A tyrosine on a helix stands beside a run of strands rich in serine, lysine and arginine, and together they mark the binding site on this target, a PadR N-terminal domain-containing transcription regulator from Lactobacillaceae. The binder is a nanobody, numbered sequentially along its chain. All structures and binding effects here are computed, and none has been tested experimentally.

Target: MNTQLKKGLLDICVLAELREKESYGYAIINDLAPLIEISESTLYPILKRLLTKKAITSKSKIHNNRVRKYYQITDIGRQEIDEFVGEWGQVEKIISFIKGDEIDG

Starting nanobody: EVQLVESGGGVVQPGRSLRLSCAASGFIDTVYYIHWVRQAPGKGLEWIGNIQGGSTINYNPSLKSLVTISRDDSTNTLYLQMNSLRAEDTAIYYCARDPPDSLEYNIEDMSWGKGTLVTVSS

Each step makes substitutions in the template, the best nanobody so far.

Problem 1. Does predicted binding get worse or better with Asn50→Ser/Glu104→Ala?

Solution. Far worse, most likely, so the template stays. In CDR3, Glu104 forms salt bridges with target Arg66 and Arg68, while CDR2's Asn50 hydrogen-bonds to target Ser60. Alanine cannot pair with arginine, a plausible cause, but the variant has no reliable modelled placement to inspect.

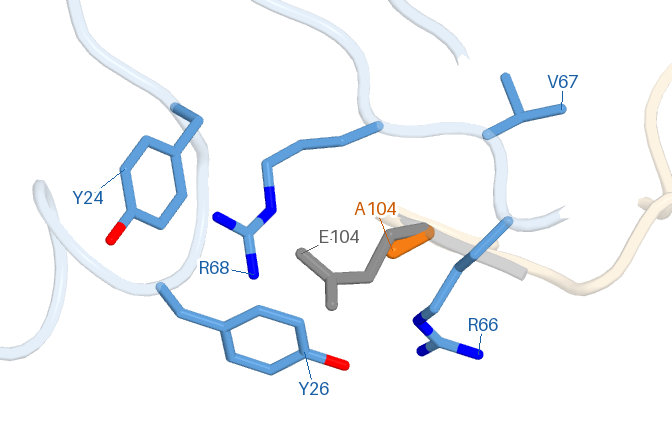
Glu104→Ala near target Tyr26, Arg66 and Arg68, with the old side chain gray, the new orange and target residues blue. Throughout, dashed lines are the polar contacts of just the one model drawn; a bond that most other predictions lack is treated as absent in the text.

Problem 2. Characterise the effect of Asp101→Gly/Ser102→Lys on binding.

Solution. Favourable: predicted binding improves, and this becomes the template. Asp101 rests against target Tyr44, whereas both new CDR3 residues only graze target Glu40 and Tyr44. Removing a negative charge and adding a positive one may suit that glutamate, although no salt bridge appears.

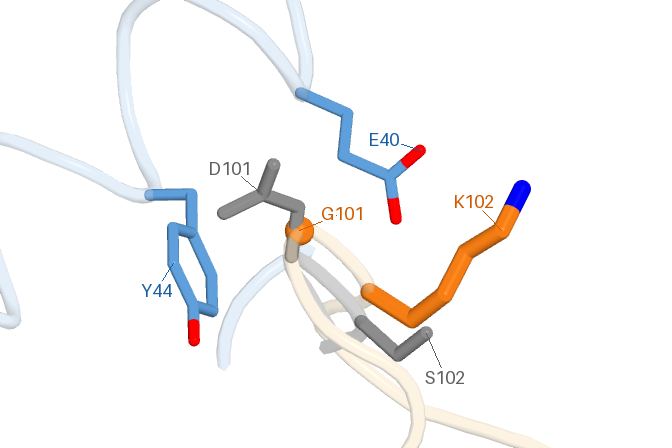
Asp101→Gly/Ser102→Lys beside target Glu40 and Tyr44.

Problem 3. Is Asn50→Gln/Glu104→Ala an upgrade?

Solution. No, a large predicted downgrade. Gln50 still bonds to target Ser60, but Ala104 loses both arginine salt bridges, and framework Leu45 loses its backbone bond to target Asn65. Two different residues at position 50 now fare badly alongside Ala104, which points toward the missing glutamate.

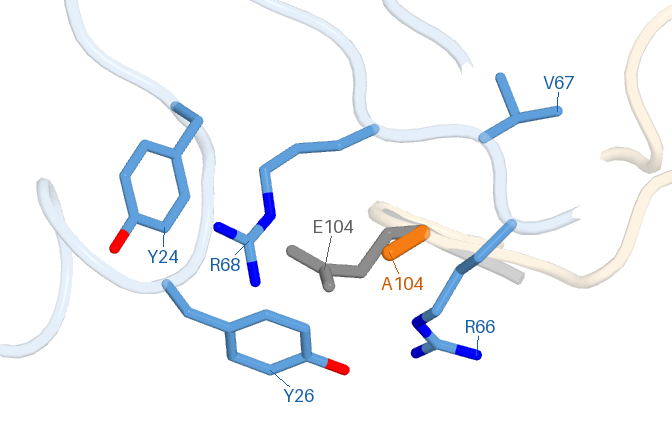
Glu104→Ala with target Tyr26, Arg66 and Arg68.

Problem 4. Could Tyr32→Leu/Leu103→Phe/Ile107→Leu give the binder a tighter hold?

Solution. No, the predicted hold stays similar, and the template stands. Like leucine, Phe103 in CDR3 nestles among target Gly25, Tyr26, Glu40, Leu43 and Tyr44, though its backbone bonds to target Lys69 instead of Glu40. Leu107 preserves the backbone bond to target Asn65, and CDR1's Tyr32 has little contact to lose.

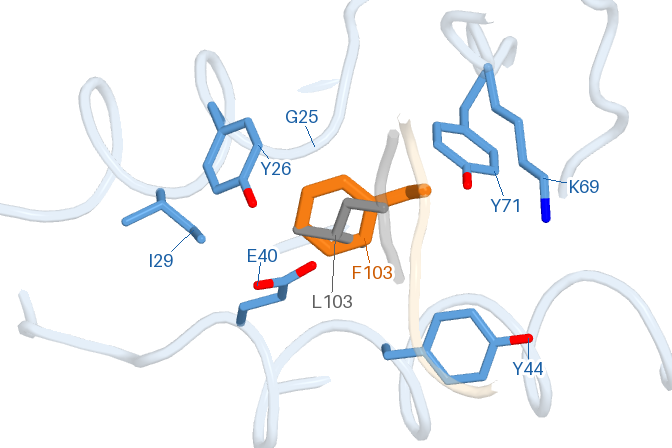
Leu103→Phe among target Gly25, Tyr26, Glu40 and Tyr44.

Problem 5. Is binding worse or better with Leu103→Phe/Glu104→Gly/Asn106→Arg?

Solution. Far worse, by prediction. Gly104 gives up both salt bridges, and Arg106 trades a hydrogen bond to target Arg66 for a like charge nearby. Since Phe103 appears tolerated in step 4, the changes facing the arginines are the likelier cause.

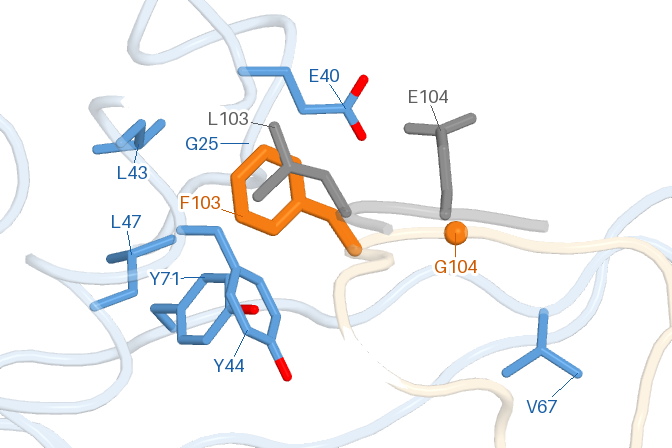
Leu103→Phe/Glu104→Gly with target Leu43, Tyr44 and Val67.

Problem 6. Characterise the effect of Thr56→Asn/Asp109→Glu.

Solution. Favourable: modelled binding improves, and both substitutions join the template. In CDR2, Thr56 only brushes target Ser58, while the longer asparagine hydrogen-bonds to its backbone. That may explain the gain, although binder Gln52 loses its bond to the same serine. Position 109 makes no lasting contact with either side chain.

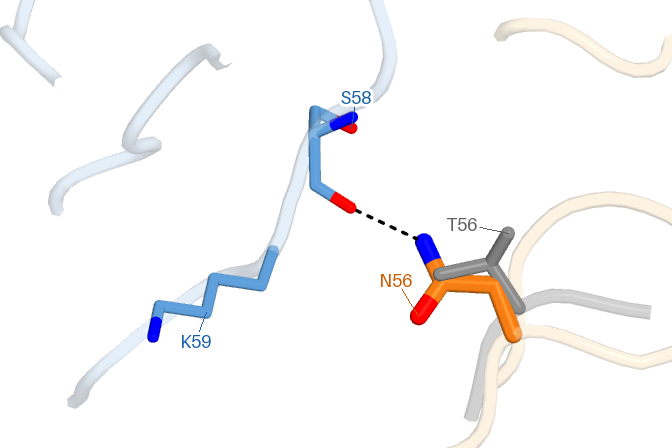
Thr56→Asn beside target Ser58 and Lys59.

Problem 7. Is Tyr33→Glu/Asn56→Tyr an upgrade?

Solution. No, a predicted downgrade. CDR1's Tyr33 lies across target Lys59, Ser60 and Lys69 and bonds to Ser58. Glu33 bonds to target Ser60 but covers less of the strand, and Tyr56 forfeits the asparagine's backbone bond. Either loss could contribute.

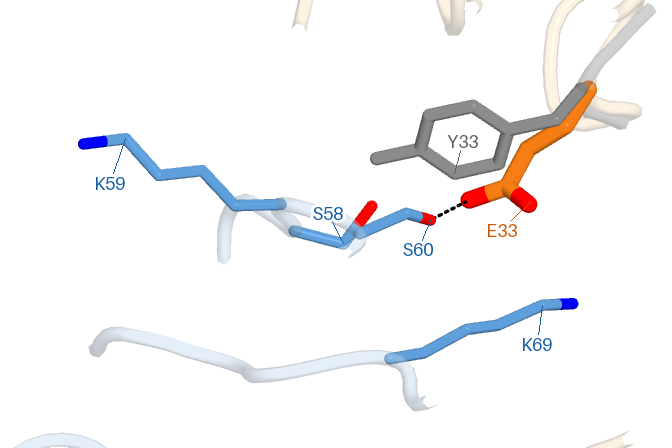
Tyr33→Glu with target Ser58, Lys59, Ser60 and Lys69.

Problem 8. Could Asn106→Trp/Ile107→Asn tighten the hold?

Solution. No, a much looser hold is predicted. Ile107 pairs backbone to backbone with target Asn65, but neither new residue stays in contact. Binder His35 and Leu45 also let go of target Val67 and Asn65. Added bulk or lost hydrophobic character may displace this end of CDR3.

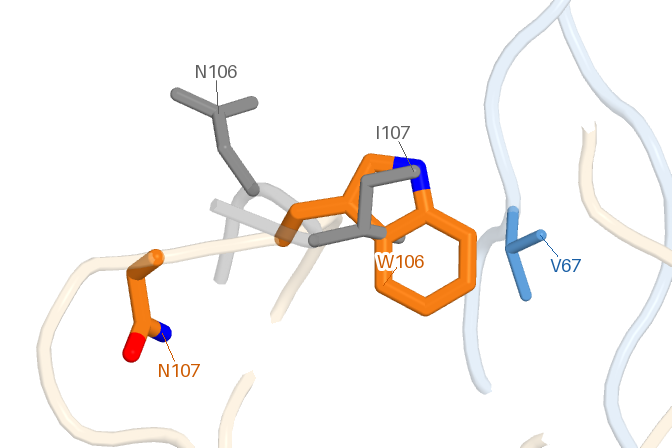
Asn106→Trp/Ile107→Asn near target Val67, with the old binder laid onto the new pose.

Problem 9. Does binding get worse or better with Tyr33→Arg/Leu103→Arg?

Solution. Far worse, the prediction says. Tyr33 covers the target's strands and Leu103 fits against its helices. Charged, flexible arginines probably suit these packing roles poorly, but the modelled complex is too uncertain to show new contacts or divide the blame.

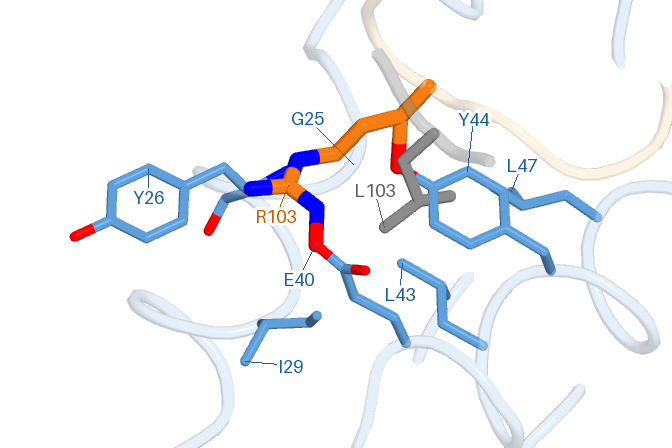
Leu103→Arg among target Tyr26, Glu40, Leu43 and Tyr44.

Problem 10. Characterise the effect of Val31→Trp/Tyr33→Phe/Ile107→Leu.

Solution. Neutral: predicted binding is about the same, so the template remains. In CDR1, Trp31 keeps valine's contacts with target Lys48 and Leu51 and also reaches Tyr44, Leu47 and Tyr71. Phe33 retains the ring packing but, lacking a hydroxyl, loses the bonds to target Ser58. Leu107 behaves like isoleucine. Gains and losses may cancel.

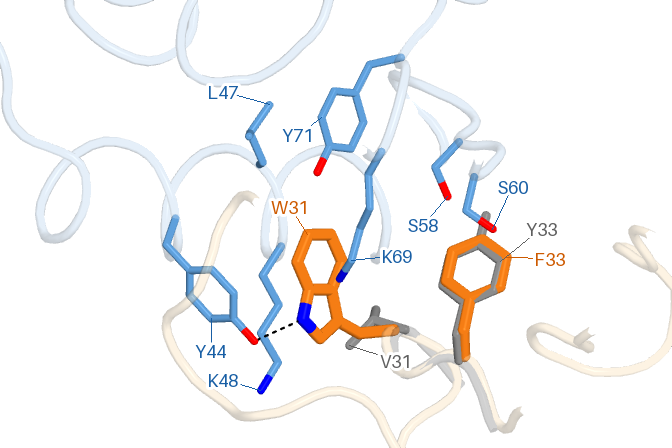
Val31→Trp/Tyr33→Phe with target Tyr44, Lys48, Ser58 and Lys69.

Problem 11. Is Tyr33→Trp/Ile107→Leu an upgrade?

Solution. No, more of a predicted sidegrade, and it is not kept. Trp33 covers the same target residues as tyrosine and still bonds to target Ser58, while Leu107 maintains its backbone pairing. Position 33 seems to accept various aromatic rings.

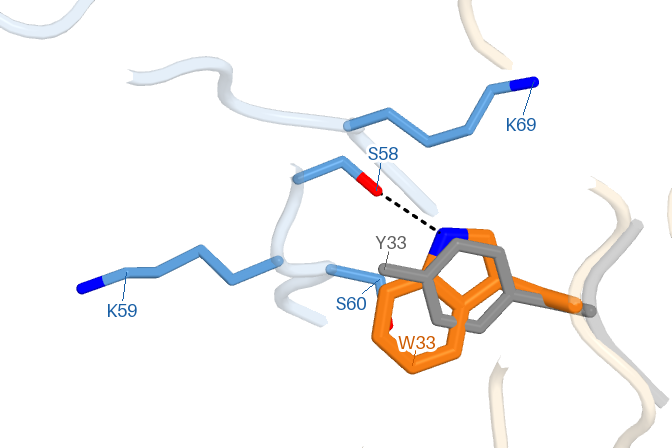
Tyr33→Trp against target Ser58, Lys59, Ser60 and Lys69.

Problem 12. Could Asn50→Asp/Asp98→Glu/Ile107→Leu give a tighter hold?

Solution. Yes, a tighter hold is predicted, making this the template. Each position keeps its target partner: Asp50 has Ser60, Glu98 its salt bridge to Lys69, and Leu107 has Asn65. Binder Tyr33 and Asn58 gain hydrogen bonds to target Ser60, and binder Gln52 regains target Ser58. The nanobody may sit better along the strand, though no single substitution can take the credit.

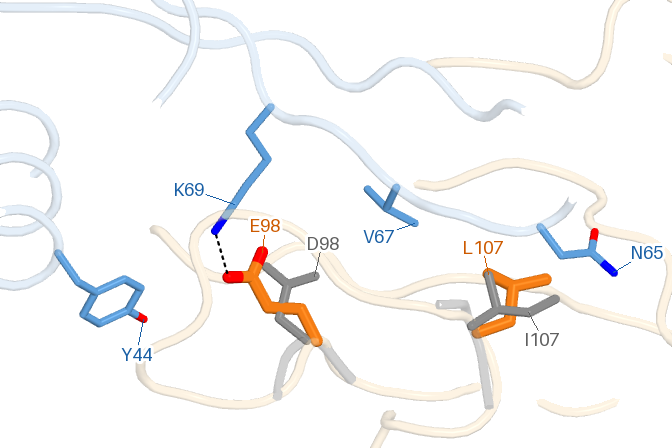
Asp98→Glu/Ile107→Leu with target Asn65, Val67 and Lys69.

Problem 13. Is binding worse or better with Gln52→Asn/Pro100→Asp/Gly101→Val?

Solution. Worse, by prediction. The shorter Asn52 loses the bond to target Ser58. Val101 touches target Ser41 and Tyr44 but lacks the backbone bond that Gly101 now makes to that tyrosine. Asp100, like proline, scarcely meets the target, though replacing proline and glycine together may reshape CDR3.

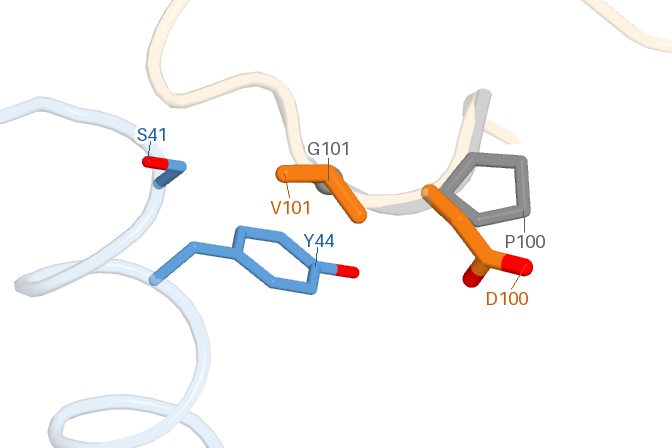
Pro100→Asp/Gly101→Val beside target Ser41 and Tyr44.

Problem 14. Characterise the effect of Leu103→Phe/Asn106→Ser.

Solution. Unfavourable: computed binding suffers. Phe103 adds contact with target Leu47 and again switches backbone partners, while Ser106 loses asparagine's bond to target Arg66. Given step 4, the shorter serine is the likelier cause, even though binder Glu109 gains a salt bridge to that arginine.

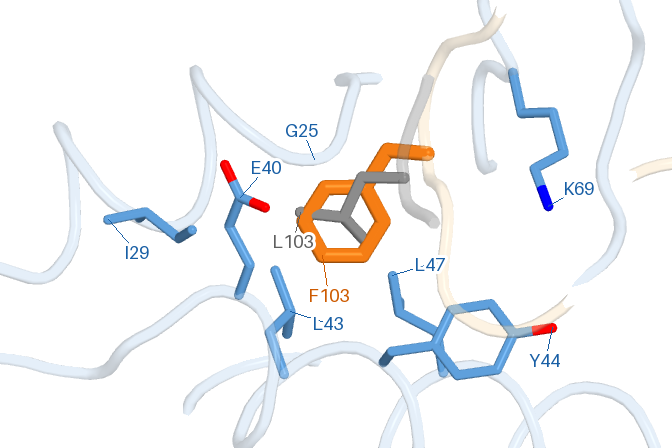
Leu103→Phe among target Leu43, Tyr44, Leu47 and Lys69.

Problem 15. Is Gly101→Gln/Tyr105→Ser an upgrade?

Solution. No, a downgrade is expected. Gln101 leans on target Tyr44 without glycine's backbone bond. Ser105 keeps the backbone pairing with target Val67 but loses the ring's packing, and binder Tyr33 sheds several strand contacts. Backbone pairing alone may be too little to seat the loop.

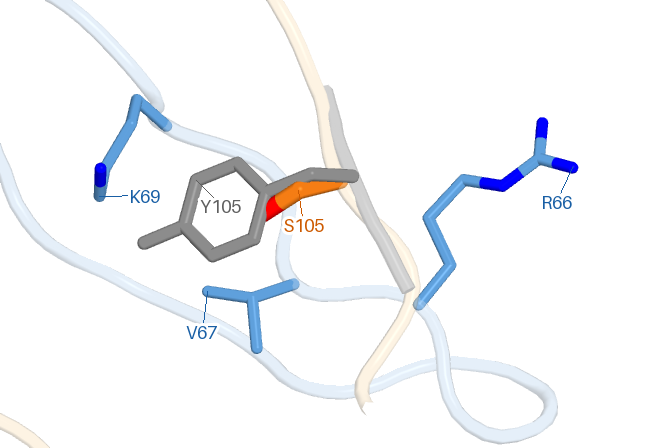
Tyr105→Ser with target Arg66, Val67 and Lys69.

Problem 16. Could Glu98→Trp/Lys102→Phe/Glu104→Val tighten the hold?

Solution. No, the modelled hold is far looser. Trp98 loses the salt bridge to target Lys69, and Val104 those to target Arg66 and Arg68. Phe102 exchanges a backbone bond to target Lys69 for contact with Tyr44. Hydrophobic groups seem poor replacements on this basic surface, even with binder Asp50 picking up the lysine.

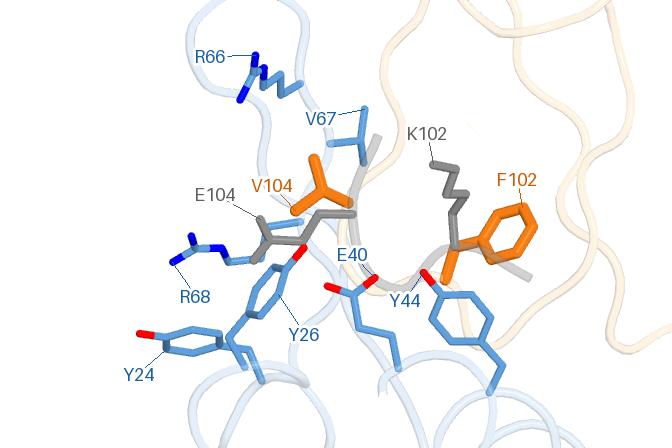
Lys102→Phe/Glu104→Val with target Tyr44, Arg66 and Arg68.

Problem 17. Does binding get worse or better with Asp50→Thr/Lys102→Tyr/Tyr105→Trp?

Solution. Worse, the model suggests. Thr50 loses the hydrogen bond to target Ser60, and Tyr102 the backbone bond to target Lys69. Trp105 keeps its pairing with target Val67 and reaches Lys69, but the extra packing apparently cannot repay those losses.

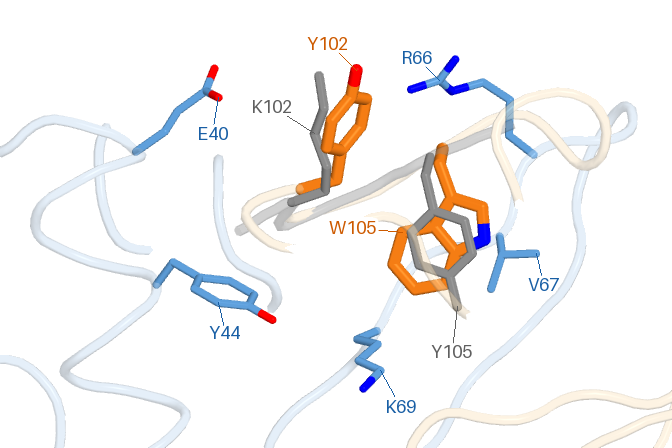
Lys102→Tyr/Tyr105→Trp with target Tyr44, Val67 and Lys69.

Problem 18. Characterise the effect of Asp29→Arg/Glu104→His.

Solution. Strongly unfavourable: predicted binding suffers badly. In CDR1, Arg29 abandons aspartate's salt bridge with target Lys48. His104 still lies against target Tyr26 and Arg68 but forms neither salt bridge, suggesting that filling the space cannot replace the charge.

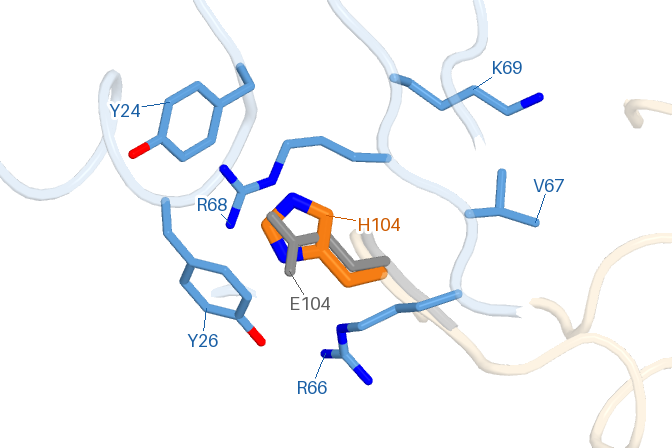
Glu104→His beside target Tyr26, Arg66 and Arg68.

The best design overall is the template from step 12, which carries the substitutions of steps 2, 6 and 12 and is predicted to bind far better than the starting nanobody.

Final nanobody: EVQLVESGGGVVQPGRSLRLSCAASGFIDTVYYIHWVRQAPGKGLEWIGDIQGGSNINYNPSLKSLVTISRDDSTNTLYLQMNSLRAEDTAIYYCAREPPGKLEYNLEEMSWGKGTLVTVSS

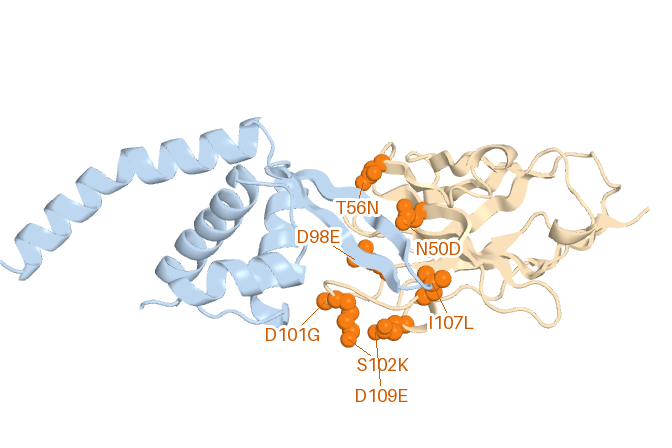
The final complex, with the target pale blue, the binder pale orange and side chains that differ from the start as orange spheres.

Because substitutions always come in groups here, each position's preference is an inference. The predictions favour acidic side chains facing the target's basic ones: above all Glu104 against target Arg66 and Arg68, then Glu98 against Lys69 and Asp29 against Lys48. For packing, they favour a binder with an aromatic ring at 33 and 105 and a leucine-like residue at 103 and 107. Binder Asp50, Gln52 and Asn56 supply hydrogen bonds to the target's strand serines, Asn106 bonds to target Arg66, and Gly101 and Lys102 contribute backbone bonds. The changes to avoid are removing the charge at 104, putting charge at 33 or 103, and trading these polar contacts for bulk.